Interface edits in a minibinder against NADH dehydrogenase subunit 8-A

The chemical problem at this site is to cover a largely nonpolar helical surface while accommodating the hydroxyl groups and charges scattered around it. The target is NADH dehydrogenase [ubiquinone] 1 alpha subcomplex subunit 8-A from flowering plants (Magnoliopsida), and the binder is a helical minibinder of 77 residues. All structures here are modeled, and every effect on binding is a prediction rather than a measurement.

Target sequence: MEANAAVDGTGNPIPTSAVLTASAKHIGIRCMPENMAFLKCKKNDPNPEKCLEKGRDVTRCVLGLLKDLHQRCPKEMDAYVGCMYYYTNEFELCRKEQEAFEKVCPLK

Starting binder sequence: NSLAEIIEKIEVQKAKNAMEAKVDEIESLGLKKEKIKELIKIIKKELSEEPTMDDAIMLMGLLYQLFKMAKEELEEQ

Predicted complex (target, then binder):
Amino acid sequence: MEANAAVDGTGNPIPTSAVLTASAKHIGIRCMPENMAFLKCKKNDPNPEKCLEKGRDVTRCVLGLLKDLHQRCPKEMDAYVGCMYYYTNEFELCRKEQEAFEKVCPLK
Amino acid sequence: NSLAEIIEKIEVQKAKNAMEAKVDEIESLGLKKEKIKELIKIIKKELSEEPTMDDAIMLMGLLYQLFKMAKEELEEQ
Repeated sequence: MEANAAVDGTGNPIPTSAVLTASAKHIGIRCMPENMAFLKCKKNDPNPEKCLEKGRDVTRCVLGLLKDLHQRCPKEMDAYVGCMYYYTNEFELCRKEQEAFEKVCPLK
Repeated sequence: NSLAEIIEKIEVQKAKNAMEAKVDEIESLGLKKEKIKELIKIIKKELSEEPTMDDAIMLMGLLYQLFKMAKEELEEQ
């Protein structure tokens, strides 16, 4: 179960697929401006290399969010991430864990 | 670090697979709102273009927006 945690042994966020899937709602809300800036850049310039800094802004926002979530609700986040890992990122199979996580770490 | 790069590519591929499956599921619902259809098209295009980790992270947030919009249309029906 420790291998499924949202952070490594030094407390740094690990953006594994399970962590990202568990945090998708929070990412969509908290990092919306960065997401929109990155998408707008990609839409305006078809060369993805022109938008690398905006992509890094997205990642920076999300890594900070993941750290914040793990500090505020570590047990609930780890449980939801572990469920996502166990069921290979199936959104529908982890509703109890999702509800517990969102109760302690509200989407706002 | 080449090991770290390999691990990152694996995690991006896992995230891509999960997102593709869910987008296909939502698309199969046949929802009518143009904003939903447009967002599906955007997400599918980005997933098909060999997403980087930055892309995958952004797309996971956009997938939530798609879920929210799909749920809202279904509740209106």

Binder helix 3 supplies most of the starting interface, with further contacts from helices 1 and 2. Each step edits the working design, meaning the best binder so far, and its edits are carried forward only if they improve on it.

1. The edit p.Glu11Asp shortens a helix 1 side chain that rests against target Thr16 and hydrogen bonds to Ser17, including its backbone. What follows for predicted binding is severe impairment. The variant has no reliable placement on the target. Since the charge is unchanged, the likely cause is that aspartate cannot reach the same hydrogen bond partners.

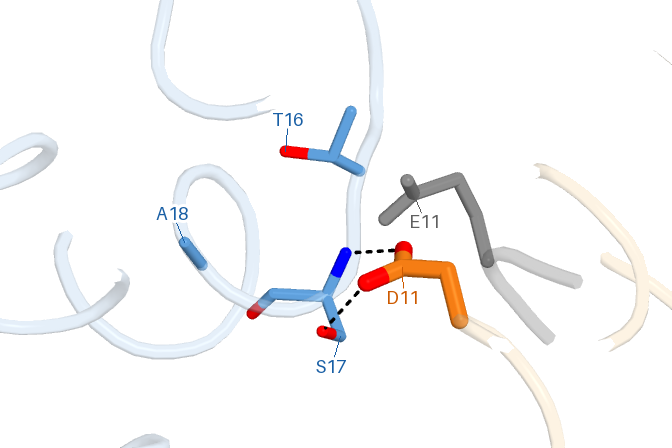
The p.Glu11Asp site, with the old side chain in gray, the new one in orange, and target Thr16, Ser17 and Ala18 in blue. Only one of the repeated predictions is pictured each time, with dashes for its possible hydrogen bonds; some don't hold up in repeat predictions, and the text doesn't count them.

2. This step combines p.Met58Ser and p.Leu62Gln in helix 3. Met58 lies against target Asn35, Phe38 and Leu39, while Leu62 grazes target Asn35, Met36 and Leu39. The pair is expected to weaken binding. The new contacts are uncertain, but both edits plausibly remove nonpolar cover from the same patch.

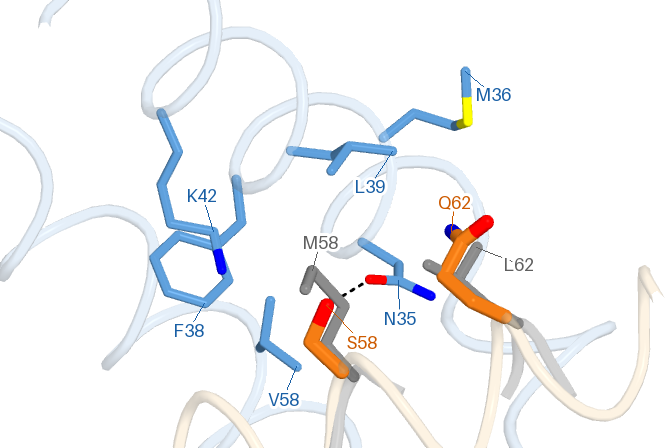
The edits p.Met58Ser and p.Leu62Gln beside target Asn35, Met36, Phe38 and Leu39.

3. The edits p.Asp54Leu and p.Tyr64Val also fall in helix 3. Asp54 meets target Phe38 and Gly55 and hydrogen bonds to Thr59, and Tyr64 covers target Lys25, Gly28 and Ile29. Together they push predicted binding downward. No dependable bound structure emerges, and either the loss of a hydrogen bond acceptor or the loss of the broad ring could be responsible.

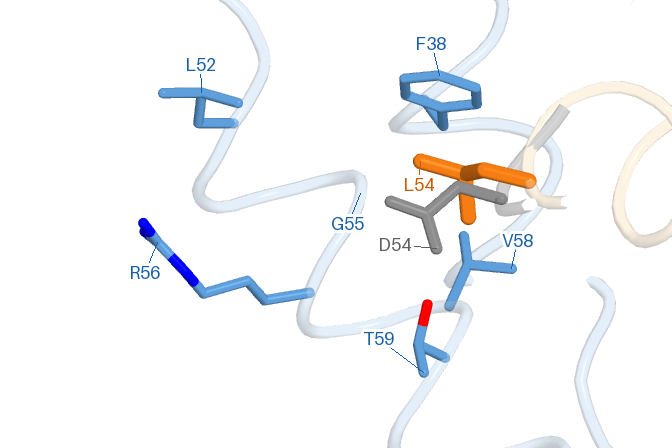
The edit p.Asp54Leu with target Phe38, Gly55 and Thr59.

4. The edit p.Met58Phe puts a ring where methionine contacts target Asn35, Phe38 and Leu39. This variant is predicted to bind less avidly than the working design. Its position on the target is unresolved, but the result suggests that nonpolar character is insufficient here and that methionine's flexible shape matters.

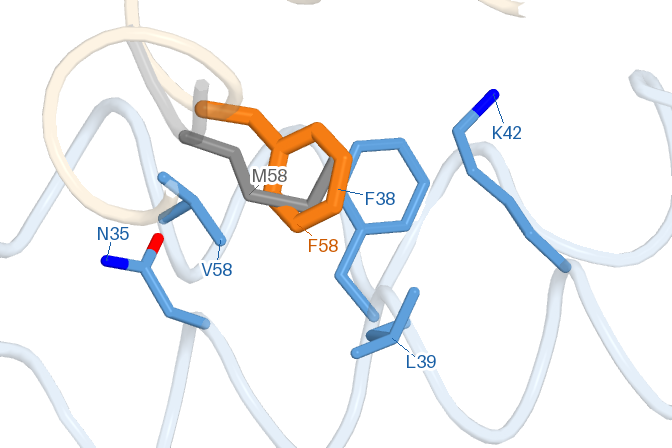
The edit p.Met58Phe with target Asn35, Phe38 and Leu39.

5. The edit p.Leu62Trp enlarges a residue in light contact with target Asn35, Met36 and Leu39. The computed verdict is reduced binding. The tryptophan's contacts cannot be assigned, though its bulk may exceed the space between the helices.

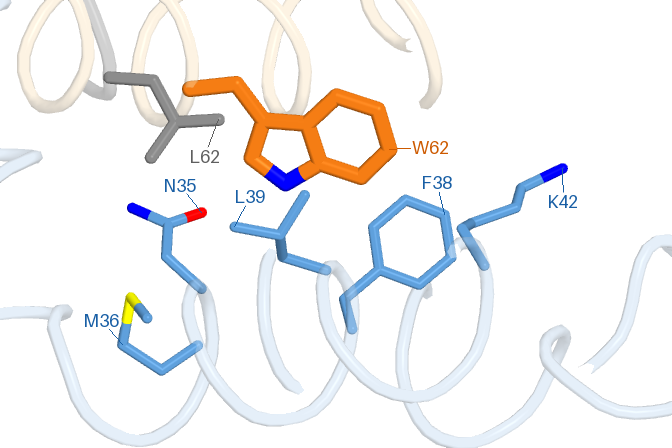
The edit p.Leu62Trp near target Asn35, Met36 and Leu39.

6. The binder is changed by p.Lys22Asn in helix 1 and p.Met60Ile in helix 3. Lys22 brushes target Glu92, and Met60 sits against target Leu20, Thr21 and Ala24. What follows is a predicted impairment, with no well-defined complex. Branched isoleucine may fit poorly, or the positive charge may be missed near the target's acidic loop.

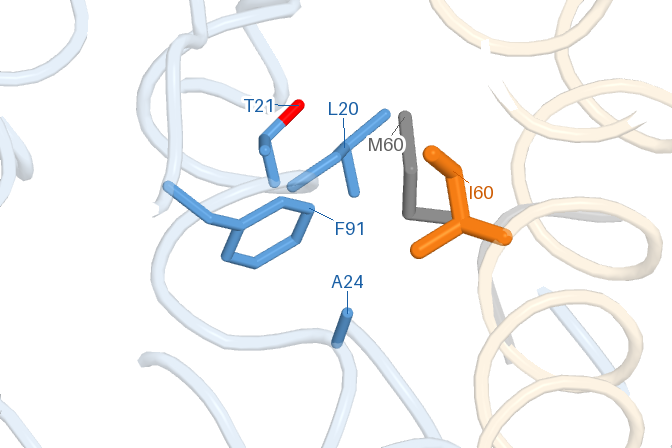
The edit p.Met60Ile among target Leu20, Thr21, Ala24 and Phe91.

7. This step pairs p.Ile42Met in helix 2 with p.Gly61Ile in helix 3. Ile42 contacts target Leu39, and Gly61 lies just within reach of target Ala24, Ile27, Gly28 and Asn35. The edits are expected to weaken binding. The bound arrangement is uncertain. A side chain at binder position 61 could hold the helices apart, although an effect of Met42 cannot be excluded.

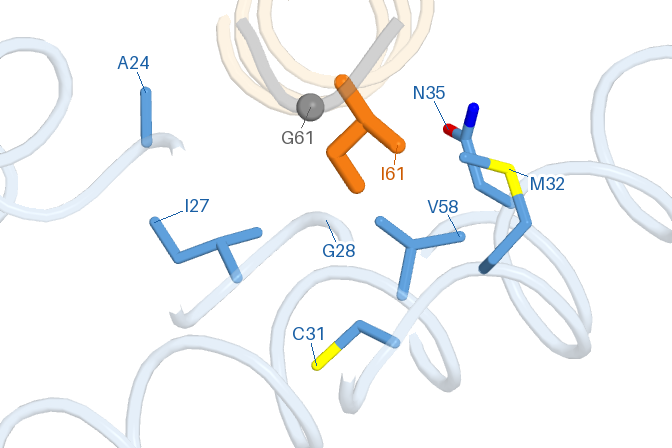
The edit p.Gly61Ile facing target Ala24, Ile27, Gly28 and Asn35.

8. The edits p.Met58Arg and p.Gln65Asn alter helix 3. Met58 covers the patch around target Phe38, while Gln65 touches target Met32 and hydrogen bonds to the backbone of Gly28. The pair pushes modeled binding downward and leaves no trustworthy geometry. A charge on a mostly nonpolar patch is a plausible cost, as is asparagine's shorter reach.

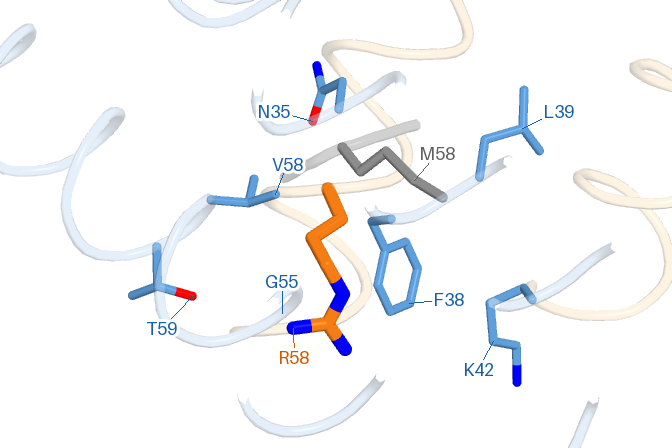
The edit p.Met58Arg with target Asn35, Phe38, Leu39 and Lys42.

9. The edit p.Met53Phe replaces a helix 3 residue that skims target Pro15 and Leu20. The variant is predicted to bind less avidly than the working design. It cannot be placed with confidence, and the slight original contacts do not explain the loss.

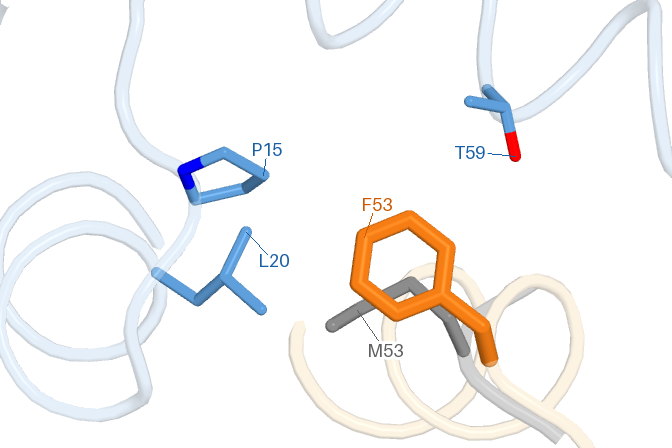
The edit p.Met53Phe near target Pro15, Leu20 and Thr59.

10. The edits p.Glu46Tyr and p.Asp54Gly replace acidic residues. Glu46, in helix 2, forms a salt bridge with target Lys42, and Asp54 hydrogen bonds to target Thr59. The computed verdict is reduced binding, with the new contacts unresolved. Losing either polar interaction could account for this, and glycine may also loosen helix 3.

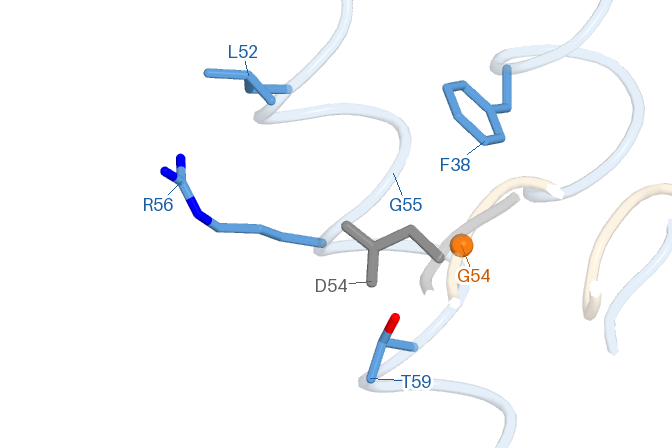
The edit p.Asp54Gly with target Phe38, Gly55 and Thr59.

11. The binder is changed by p.Asp55Phe and p.Gly61Tyr in helix 3. Asp55 touches target Phe38 and pairs with Lys42, while Gly61 faces the target helix around Gly28. A large predicted impairment follows, and no settled complex is found. Removal of the salt bridge and crowding at the glycine site are both reasonable explanations.

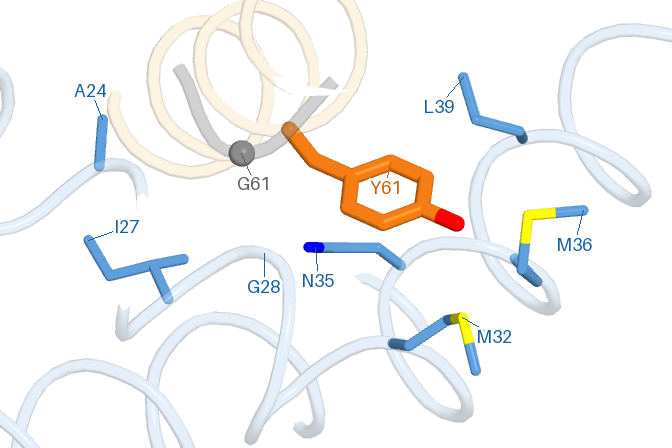
The edit p.Gly61Tyr facing target Ala24, Ile27, Gly28 and Asn35.

12. The edit p.Ala15Asp adds a carboxylate to helix 1, where alanine lightly touches target Ser17. It is expected to weaken binding greatly. No reliable contacts are available, but a larger, charged group may be hard to accommodate so close to binder Glu11, which engages the same serine.

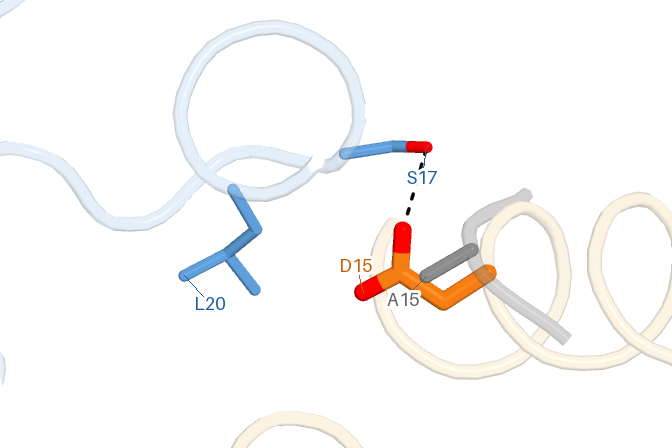
The edit p.Ala15Asp beside target Ser17 and Leu20.

13. The edit p.Gln65Leu replaces the amide that hydrogen bonds to the backbone of target Gly28 and lies against Met32. It pushes predicted binding upward and enters the working design. Leu65 keeps the contact with target Met32 and gives up the hydrogen bond, suggesting that nonpolar cover is worth more here than a polar link.

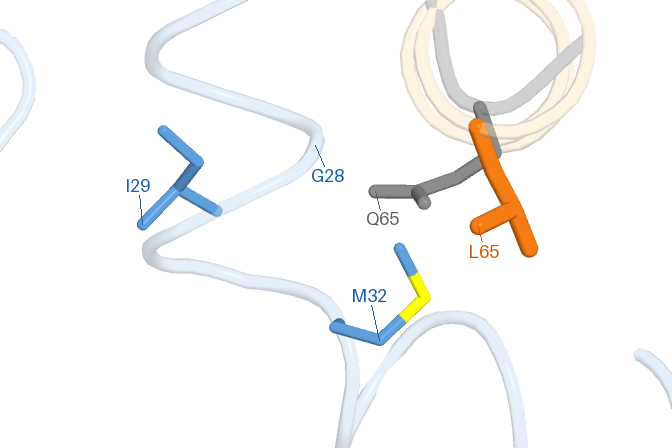
The edit p.Gln65Leu with target Gly28, Ile29 and Met32.

14. This step combines p.Ser28Lys and p.Met58Arg. Binder Ser28, in helix 1, has no persistent target contact, whereas Met58 meets target Asn35, Phe38 and Leu39. The variant is predicted to bind far less avidly than the working design, and its placement is uncertain. Arginine near target Leu39 and Lys42 is a likely cause, as in step 8, but neither step tests it alone.

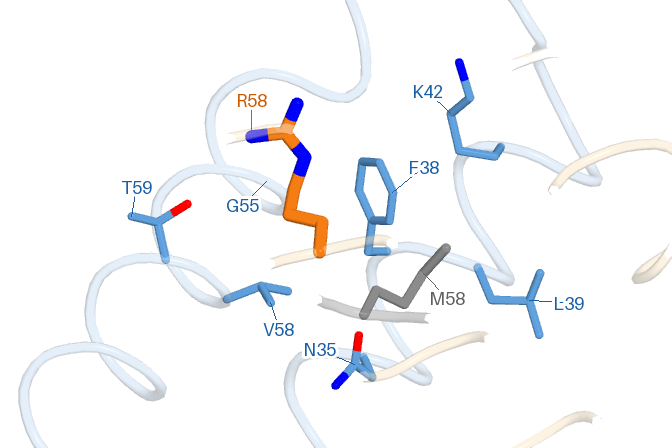
The edit p.Met58Arg beside target Phe38, Leu39 and Lys42.

15. The edits p.Lys22Gln and p.Asp54Asn exchange charges for amides. In the current working design, Lys22 lies against target Phe91 and forms a salt bridge with Glu92, and Asp54 still hydrogen bonds to target Thr59. The computed verdict is sharply reduced binding, without a dependable bound structure. Both replacements roughly preserve size, so charge probably matters at one or both positions.

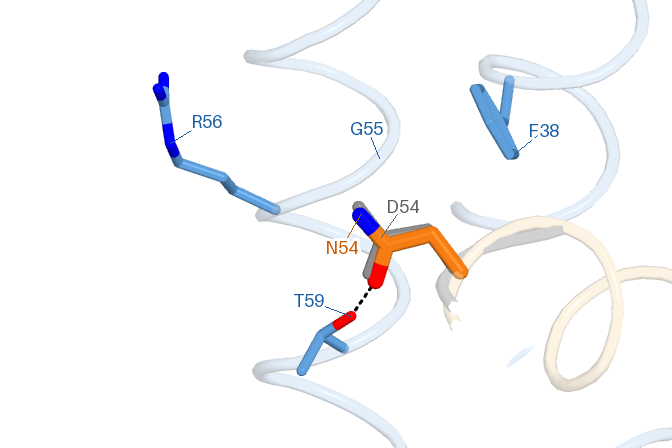
The edit p.Asp54Asn with target Phe38, Gly55, Arg56 and Thr59.

16. The binder is changed by p.Met53Glu, at the residue bordering target Pro15 and Leu20. What follows for modeled binding is severe impairment. The glutamate's contacts are unresolved, but a charge probably pays a high price for shedding water beside these nonpolar residues. With step 9, this suggests a preference for a chain that is both nonpolar and flexible.

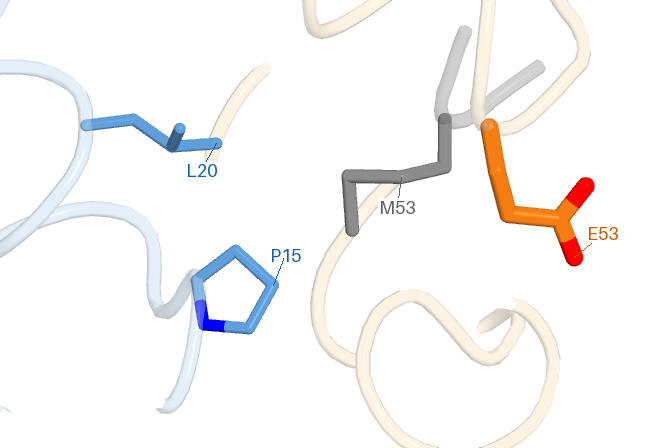
The edit p.Met53Glu near target Pro15 and Leu20.

17. The edits p.Leu65Phe and p.Phe67Met lie in helix 3, where Leu65 contacts target Met32 and Phe67 has no lasting target partner. They are expected to improve binding greatly, and both are carried forward. Phe65 spreads over target Gly28, Ile29 and Met32, and Met67 reaches target Phe91. Binder Tyr64 trades target Gly28 for Ala24, while binder Glu25 comes close to the like-charged target Glu90. Broader nonpolar packing probably outweighs that repulsion, though the share of each edit is unknown.

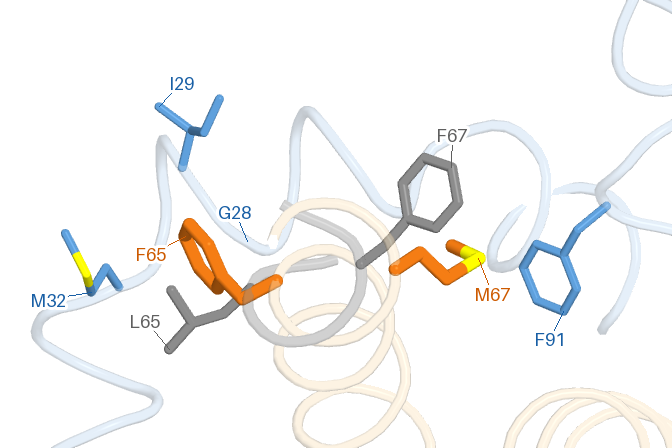
The edits p.Leu65Phe and p.Phe67Met with target Gly28, Ile29, Met32 and Phe91.

18. This step pairs p.Ala21Lys in helix 1 with p.Ile57Met in helix 3. Ala21 makes no consistent contact, and Ile57 sits among target Leu20, Val58, Thr59 and Val62. The pair pushes predicted binding upward and joins the working design. Lys21 forms a salt bridge with target Glu90, while Met57 keeps target Leu20, Thr59 and Val62, leaves Val58, and reaches Pro15 and Leu63. Binder Ala15 and Met53 settle against target Ser17 and Pro15, respectively, and binder Phe65 loses target Ile29. The gain may come from the new charge pair, methionine's longer reach, or both.

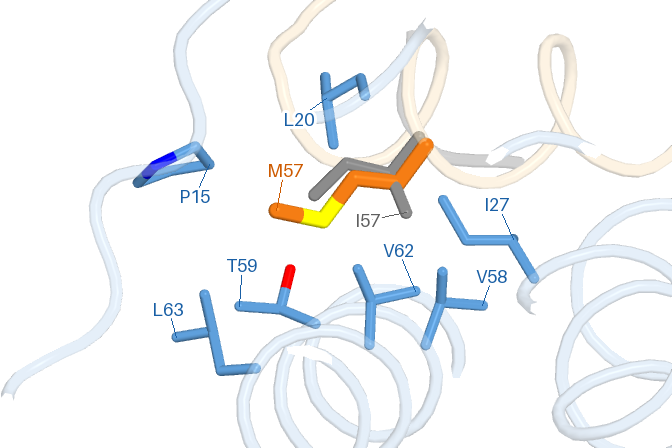
The edit p.Ile57Met among target Pro15, Leu20, Val58, Thr59, Val62 and Leu63.

The best design overall is the product of step 18. It differs from the start by p.Ala21Lys, p.Ile57Met, p.Gln65Phe and p.Phe67Met, and it is predicted to bind far better, through a confidently modeled interface.

Final binder sequence: NSLAEIIEKIEVQKAKNAMEKKVDEIESLGLKKEKIKELIKIIKKELSEEPTMDDAMMLMGLLYFLMKMAKEELEEQ

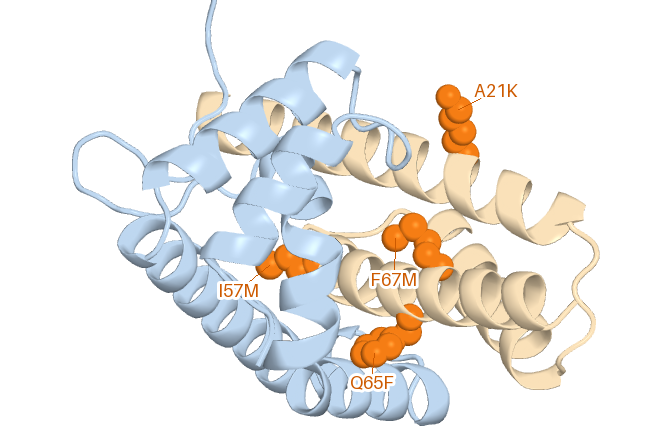
The whole final complex, with the target in pale blue, the binder in pale orange, and side chains that differ from the start as orange spheres.

The predictions favor a nonpolar face on binder helix 3 that is rich in methionine. Met53 and Met57 cover the region around target Pro15, Met58 covers target Phe38 and Leu39, and Met60, Leu63 and Met67 gather around target Phe91. Binder position 65 prefers a nonpolar group against target Met32, with phenylalanine in the best design, and the neighboring Tyr64 spans target Ala24, Lys25 and Ile29.

Around this core, the favored binder matches the target's polar groups. Glu11 needs its full length, apparently to reach target Ser17, and Asp54 hydrogen bonds to target Thr59. Binder Glu46 and Asp55 pair with target Lys42, while binder Lys21 and Lys22 pair with target Glu90 and Glu92. Apart from Glu11, these charged residues are tested only in combined edits.

The predictions disfavor acidic groups at binder positions 15 and 53, and the aromatic replacements tried at 53, 58 and 62. Less directly, they argue against serine or arginine at 58 and against bulky replacements for Gly61. A lightly touching position on this interface does not necessarily have room for a larger side chain.